Scientist: The target is a thioesterase domain-containing protein from Parvularcula bermudensis, possibly just one domain of it. Its sequence is: MGDWPGGMPPFLARVEGGEFEGWYTLVDAPNFAQFAGPFYFSFDEEDNAPVAAMALAAHHQNLGGTGHGGALMTFVDMAAFHTITPEVPDWKAVTVGVSCDFVGAGPIGGVLRCKGEILRAGGRSLFTRGLVTAAGAPVLNWSAHLMRMPTKGRG

The starting design is a 73-residue minibinder: LSADFDPEEMRKDVLEDLKNSPNGPLGIEQIERLGIQDNYEAYLFLRAQGFSEDDADDIVTVVVLNRILEARQ

Backbone model:
Amino acid sequence: MGDWPGGMPPFLARVEGGEFEGWYTLVDAPNFAQFAGPFYFSFDEEDNAPVAAMALAAHHQNLGGTGHGGALMTFVDMAAFHTITPEVPDWKAVTVGVSCDFVGAGPIGGVLRCKGEILRAGGRSLFTRGLVTAAGAPVLNWSAHLMRMPTKGRG
Amino acid sequence: LSADFDPEEMRKDVLEDLKNSPNGPLGIEQIERLGIQDNYEAYLFLRAQGFSEDDADDIVTVVVLNRILEARQ
Repeated sequence: MGDWPGGMPPFLARVEGGEFEGWYTLVDAPNFAQFAGPFYFSFDEEDNAPVAAMALAAHHQNLGGTGHGGALMTFVDMAAFHTITPEVPDWKAVTVGVSCDFVGAGPIGGVLRCKGEILRAGGRSLFTRGLVTAAGAPVLNWSAHLMRMPTKGRG
Repeated sequence: LSADFDPEEMRKDVLEDLKNSPNGPLGIEQIERLGIQDNYEAYLFLRAQGFSEDDADDIVTVVVLNRILEARQ
């Protein structure tokens, strides 16, 4: 399991116990990600690429009993931020746009996984994409444009 | 995840970076006139026109910020 580039940010903690032991997750604080989550972050053992995950629970279901599209889109936003971790390890960026194509159901009780890809990393823009899967089956194809926030001062 | 975001301030900073690129305003005009909506497609279009990576990134950034500022009016 890879370490966070430059050290773990203060908004993350290591998961203790359970299926995601040793993964990173957001620290407990009142925010939408705590309500919509939990979301988990790690690095692929073979190539160290960012990997995000989410266990779909009953509170994520839509009226038809599968993962709610909004919950999945929230996971995509988190996965996109983690995809840029090698470039922006403190996640000082904003989402400009996200495109999602739902291509399969997210099964309640299953685990969503995403190993995203940076298409281009510029001085300001990061263009990313990925495929969300459940047990290897495609669920959601996405792309995202994120923009680096200016750092304080011209260091 | 987001911190304070000021699109007017960011646009001024990007335009300052573009001051030394004589074709920067032309690149902005091309994207806006052609109506290229996909930002990665716009970046690739500018690269194909001969803009450097830095200039193409800056031009796309200005186009994005123009859209944001227009939407606030």

Where does it sit?

Colleague: Its helices lie against target strands carrying Val94, Arg120, Phe127, His145 and Met147, and against the loop from Ala121 to Arg124. All structures and binding effects here are computed, not measured.

Scientist: In the first trial, is Leu1Phe with Tyr40Leu harmful or helpful to the complex?

Colleague: Neither; the prediction is roughly neutral. At the binder's tip, Leu1 only grazes target Trp91 and Ala93, whereas phenylalanine rests against Phe11, Leu26 and Trp91. In helix 3, Leu40 keeps the tyrosine's contact with target Phe127 but loses Leu119. The changes may cancel, or both matter little. The start remains the working design.

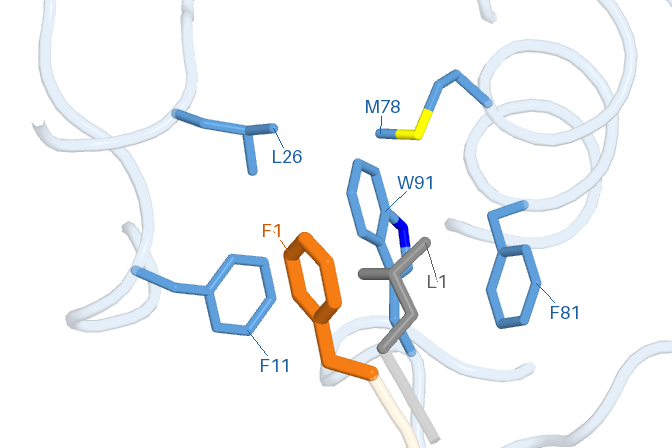
Leu1Phe near Phe11, Leu26 and Trp91, with the old side chain gray, the new one orange and target residues blue. Here and below, any dashes link polar atoms that lie close in one sampled model; only those that persist from model to model count as bonds in the text.

Scientist: What is the net effect on binding of Arg47Glu?

Colleague: A predicted net gain. Arg47, in helix 3, has no lasting target contact, while glutamate forms a salt bridge with target Arg120, taking over from binder Glu53. Replacing a positive charge with a negative one beside that arginine probably explains the gain. Glu47 joins the working design.

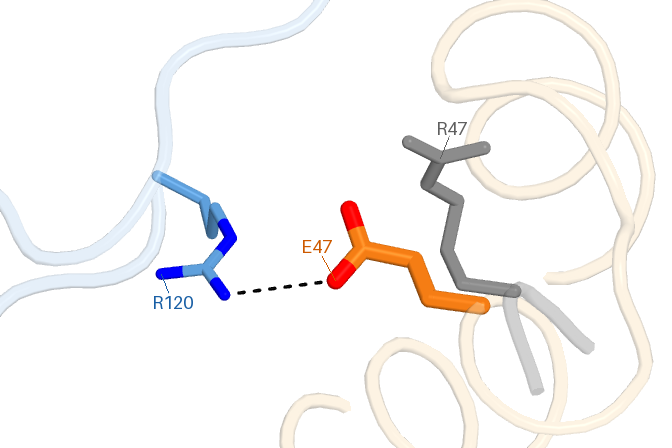
Arg47Glu beside target Arg120.

Scientist: Does Leu1Phe with Val62Leu make this a better binder?

Colleague: No, it's predicted to be no different. Position 1 trades target Val94 for Phe11, and position 62, in helix 4, makes no stable target contact with either side chain. Neither change is kept.

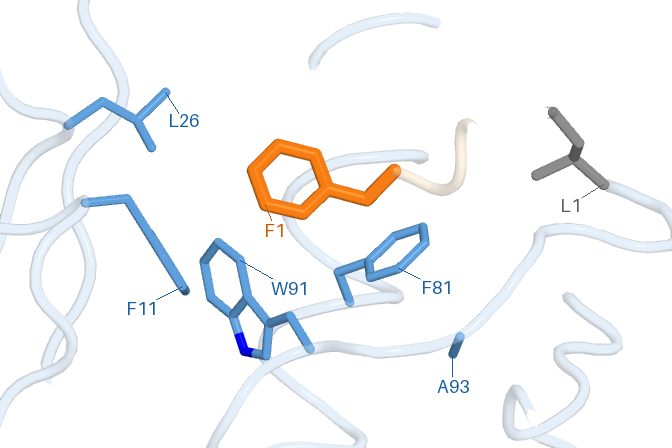
Leu1Phe near target Phe11 and Trp91, with the old binder laid onto the new pose.

Scientist: I'm deciding whether to order Asp57Asn. Does it bind better or worse than the working design?

Colleague: Neither; expect about the same. In helix 4, both side chains hydrogen-bond to the backbone of target Arg124 and Ser125, so that job seems not to require a charge. Binder Thr61 gains a hydrogen bond to Ser125, but packing on target Phe127 and Val96 thins. The working design stands.

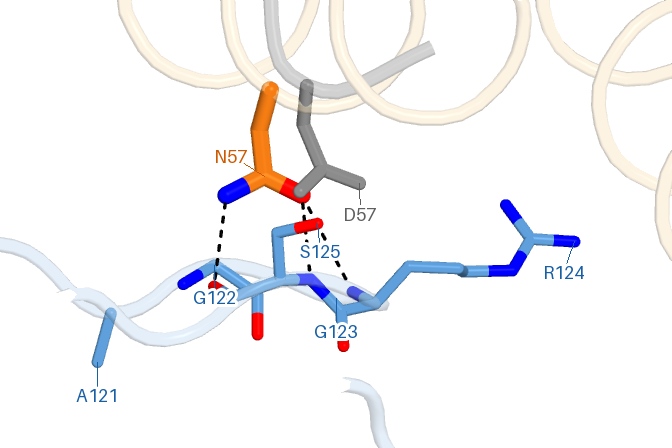
Asp57Asn beside target residues Ala121 to Ser125.

Scientist: Give a verdict on Glu9Asp with Tyr43Pro: tighter, looser or the same?

Colleague: Far looser, by prediction. Glu9, in helix 1, only brushes target Arg154 and Gly155, while Tyr43 lies against Arg120 and Phe127. The variant cannot be placed reliably, so its contacts are unknown. Proline lacks a backbone amide hydrogen and may disrupt helix 3, though this trial doesn't separate the changes. Both are dropped.

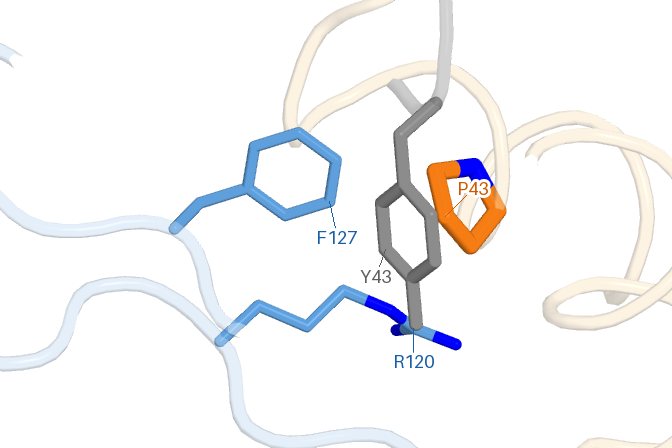
Tyr43Pro beside target Arg120 and Phe127.

Scientist: Can Leu1Ala with Tyr40Trp out-bind the working design?

Colleague: No, the prediction is a tie. Alanine gives up leucine's contact with target Val94. Tryptophan covers target Leu119, Arg120 and Phe127 as tyrosine does, but without the hydrogen bond to Arg120. Neither is carried forward.

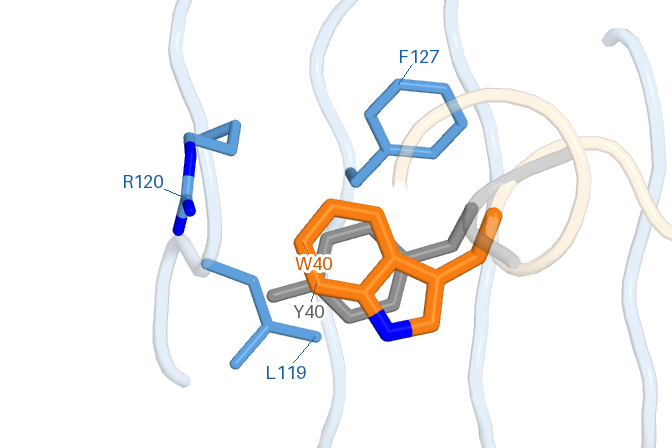
Tyr40Trp beside target Leu119, Arg120 and Phe127.

Scientist: Is Tyr43Val with Asp57Asn harmful or helpful?

Colleague: Helpful, as modelled, and both are kept. Valine retains target Phe127 but leaves Arg120. Asn57 holds the backbone of target Ser125, though no longer Arg124, and binder Asp54 and Asp55 now engage target Arg154. Since Asp57Asn alone is neutral, valine seems necessary for the gain, perhaps because a smaller side chain lets the helices settle differently.

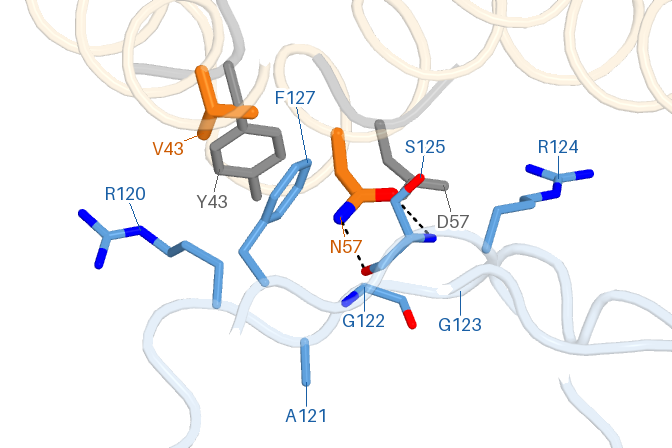
Tyr43Val and Asp57Asn with target Arg120 to Ser125 and Phe127.

Scientist: What is the net effect of Leu1Met?

Colleague: No net effect on predicted binding. Leucine now touches target Phe81, and methionine finds no regular partner, suggesting that contact is worth little. Leucine stays.

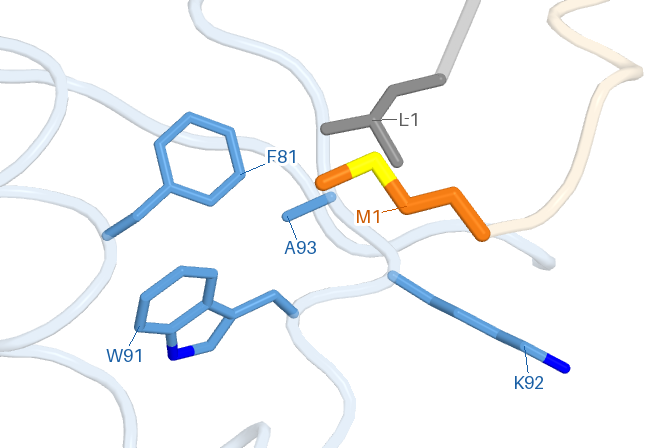
Leu1Met near target Phe81 and Trp91, with the old binder superimposed on the new pose.

Scientist: Does Glu47Arg with Asn57Asp make a better binder?

Colleague: No, a worse one by prediction. The salt bridge from position 47 to target Arg120 gives way to neighbouring positive charges. Asp57 extends the backbone hydrogen bonding from target Ser125 to Gly123 and Arg124, and binder Glu53 pairs with Arg120 again. Repulsion plausibly outweighs those gains, although the changes come together. Neither is adopted.

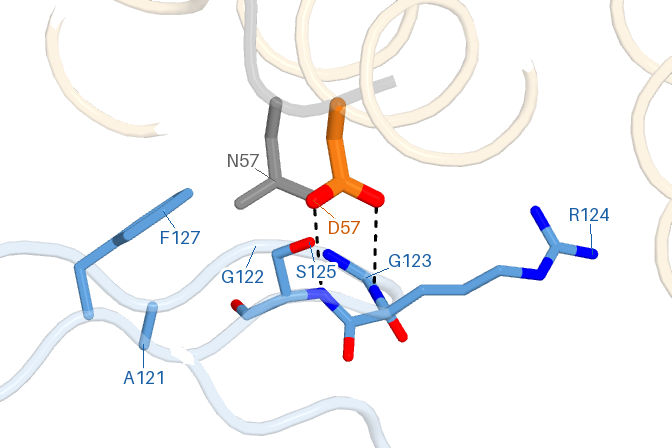
Asn57Asp beside target Ala121 to Ser125 and Phe127.

Scientist: Suppose I order Tyr40Phe with Asp54Glu. Is binding better or worse?

Colleague: Neither; computed binding is about the same. Phenylalanine preserves the ring's packing but lacks the hydroxyl for bonding to target Arg120. In helix 4, Glu54 keeps a backbone hydrogen bond with target Arg154 and adds packing and a salt bridge. An added charge pair doesn't guarantee a gain, and the working design is unchanged.

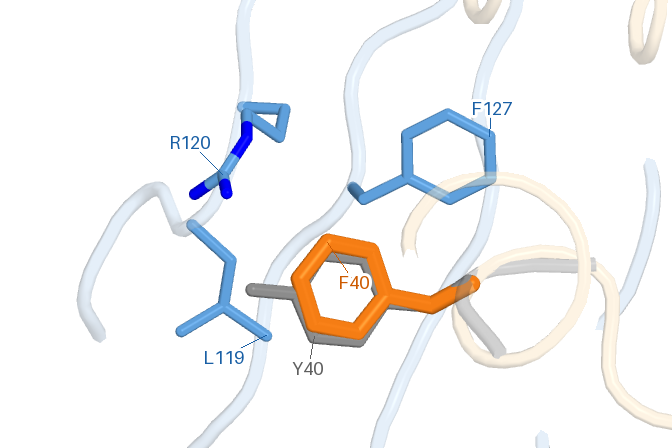
Tyr40Phe beside target Leu119, Arg120 and Phe127.

Scientist: Your verdict on Asp54Phe: tighter, looser or the same?

Colleague: The same, as predicted. Position 54 exchanges its hydrogen bond with target Arg154 for packing against Gly123. Binder Asn57 and Asp58 gain bonds to the backbone of target Arg124, while Asp55 loses its bridge to Arg154. It looks like an even trade, and isn't kept.

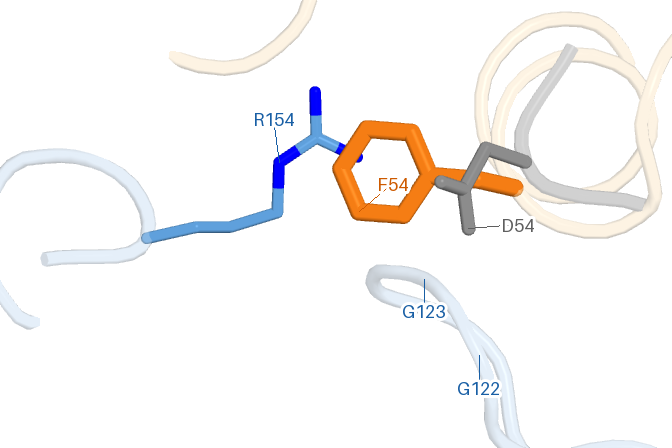
Asp54Phe with target Gly122, Gly123 and Arg154.

Scientist: Can Asp55Ala out-bind the working design?

Colleague: No, it ties in the predictions. Alanine removes this helix 4 position's salt bridge to target Arg154, and binder Asp54 and Asp58 lose their links to it too. Those links appear dispensable, perhaps because water competes for a loop arginine. Asp55 stays.

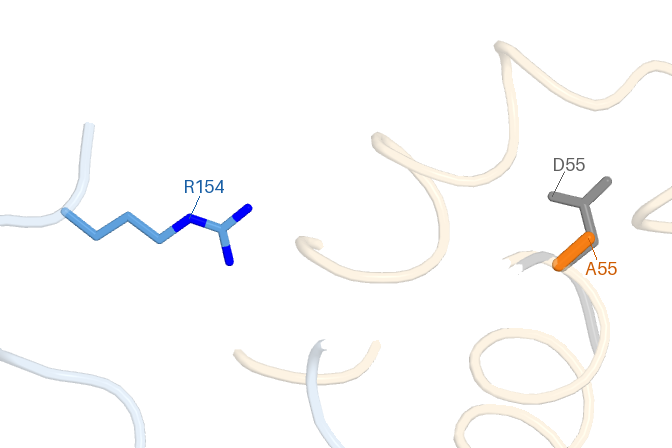
Asp55Ala beside target Arg154.

Scientist: Is Leu1Phe on its own harmful or helpful?

Colleague: Neither; its modelled effect is roughly neutral. The ring reaches target Met78 and Trp91 as well as leucine's partner Phe81, but a chain end may be too mobile to profit. The change is left out.

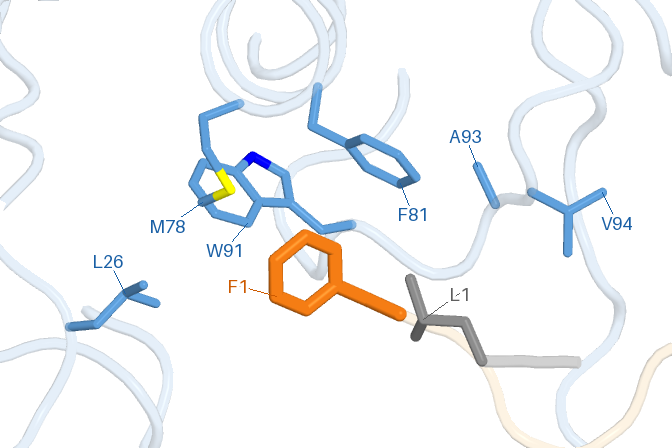
Leu1Phe among target Met78, Phe81 and Trp91.

Scientist: What is the net effect of Val14Thr with Asp54Phe?

Colleague: A net gain in predicted binding, so both enter the working design. In helix 1, Val14 rests against target Arg124; threonine has a similar shape but offers it a hydrogen bond. Position 54 leaves target Arg154 to lie against Gly122, and binder Asp58 loses its salt bridge with Arg124. Asp54Phe alone is neutral, which points to threonine or the combination.

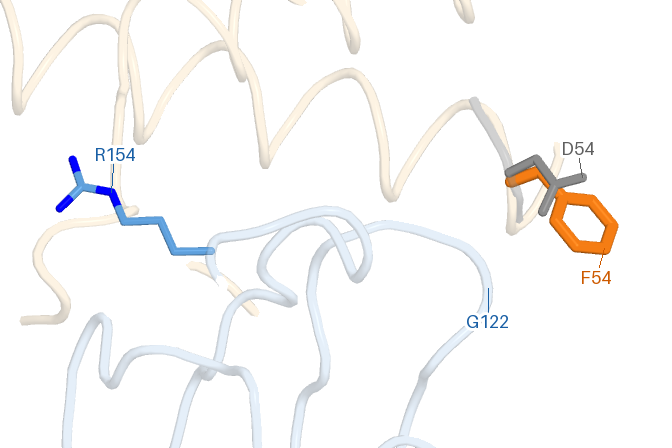
Asp54Phe with target Gly122 and Arg154.

Scientist: Does Leu1Val make it a better binder?

Colleague: No, it's expected to be no different. The tip shifts from target Val94 to Phe81 and Trp91, again changing partners without apparent benefit. Leucine remains.

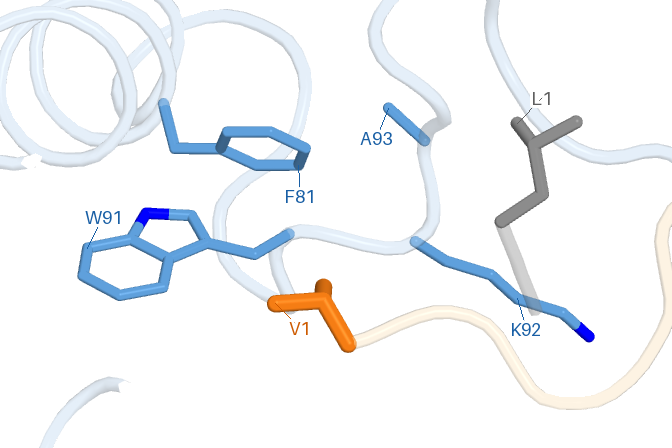
Leu1Val near target Phe81 and Trp91, with the old binder overlaid on the new pose.

Scientist: I'm considering ordering Asp58Asn. Does it bind better or worse?

Colleague: Better; predicted binding improves. Asp58, in helix 4, now has no consistent target partner, whereas asparagine hydrogen-bonds to the backbone of target Arg124. An amide can donate as well as accept hydrogen bonds, which may suit this loop. Binder Thr61 gains packing on Arg124, although Thr14 and Tyr40 lose their hydrogen bonds to the target and Phe54 leaves Gly122. Asn58 is kept.

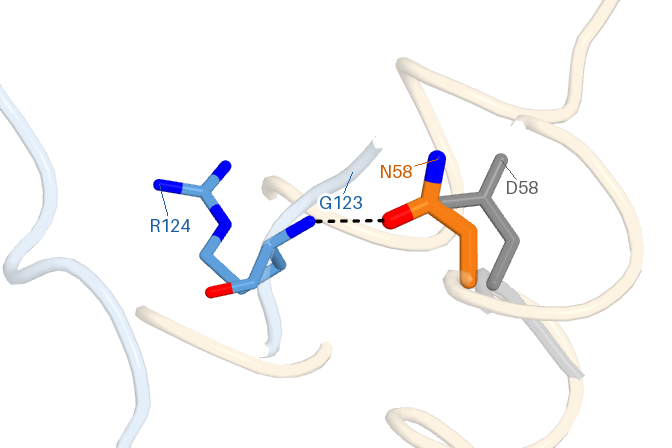
Asp58Asn beside target Gly123 and Arg124.

Scientist: And Glu47Arg alone: tighter, looser or the same?

Colleague: Looser, as computed. The salt bridge with target Arg120 again becomes a close approach of like charges, and binder Thr14 regaining its bond to target Arg124 doesn't compensate. This trial isolates position 47, supporting the charge explanation. Glutamate stays.

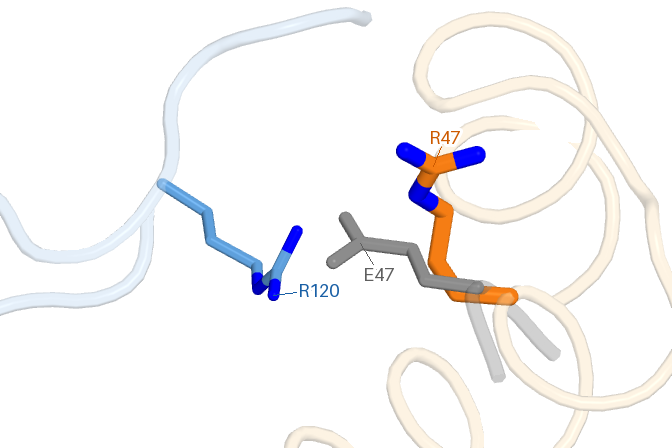
Glu47Arg beside target Arg120.

Scientist: Can Asn39Asp with Asn58Arg out-bind the working design?

Colleague: No, it's predicted to fall far short. In helix 3, Asp39 keeps asparagine's packing on target Phe127 and His145 and the hydrogen bond to His145, so its contacts explain no loss. Arg58 loses the backbone bond to target Arg124, and binder Asp17 loses its salt bridge there. Burying a charge at 39 or placing a positive one near Arg124 could each be costly; this trial can't say which. Both are dropped.

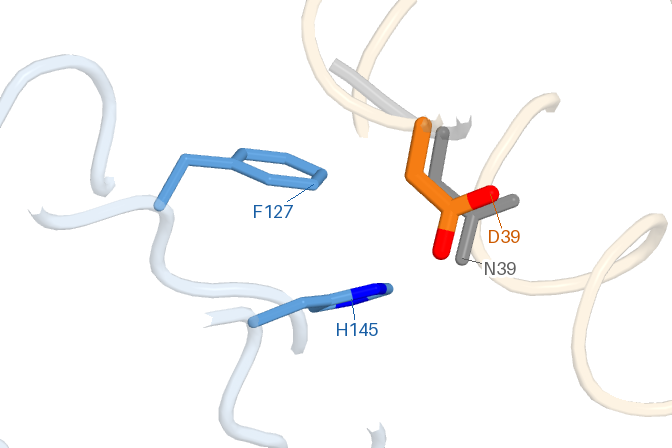
Asn39Asp beside target Phe127 and His145.

Scientist: Which design is best overall?

Colleague: The one carrying Val14Thr, Tyr43Val, Arg47Glu, Asp54Phe, Asp57Asn and Asp58Asn. It is predicted to bind far better than the start, with a confidently modelled interface. Its sequence is: LSADFDPEEMRKDTLEDLKNSPNGPLGIEQIERLGIQDNYEAVLFLEAQGFSEFDANNIVTVVVLNRILEARQ

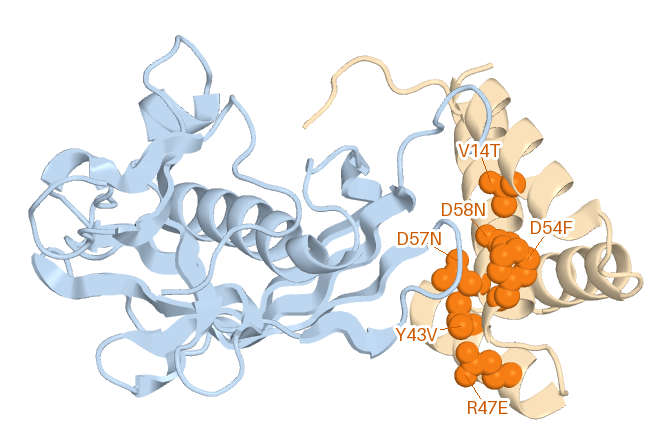
The whole final complex, with the target pale blue, the binder pale orange and side chains that differ from the start as orange spheres.

Scientist: So what does this target want from a binder?

Colleague: The predictions favor well-placed acids facing its arginines. Binder Glu47 against target Arg120 is the clearest case. Glu53 shares that partner, and Asp17 pairs with target Arg124 and Arg154. Along the target backbone from Gly122 to Ser125, they favor neutral hydrogen-bonding side chains: asparagine at binder position 58, and at 57 in company with Val43. Thr14 and Phe54 are favored as a pair, though neither keeps a steady contact in the final model.

Over target Phe127, the favored arrangement is binder Asn39, an aromatic ring at 40, where tyrosine appears replaceable, and a compact valine at 43. Binder Met10, Thr61, Val64 and Leu65 cover target Met147, and Phe5 covers Val94, though no trial tests them.

The predictions argue against arginine at 47 and, from paired changes only, against proline at 43 and aspartate at 39 with arginine at 58. They show no reward for varying the hydrophobic residue at position 1, and little need for salt bridges from helix 4 to target Arg154.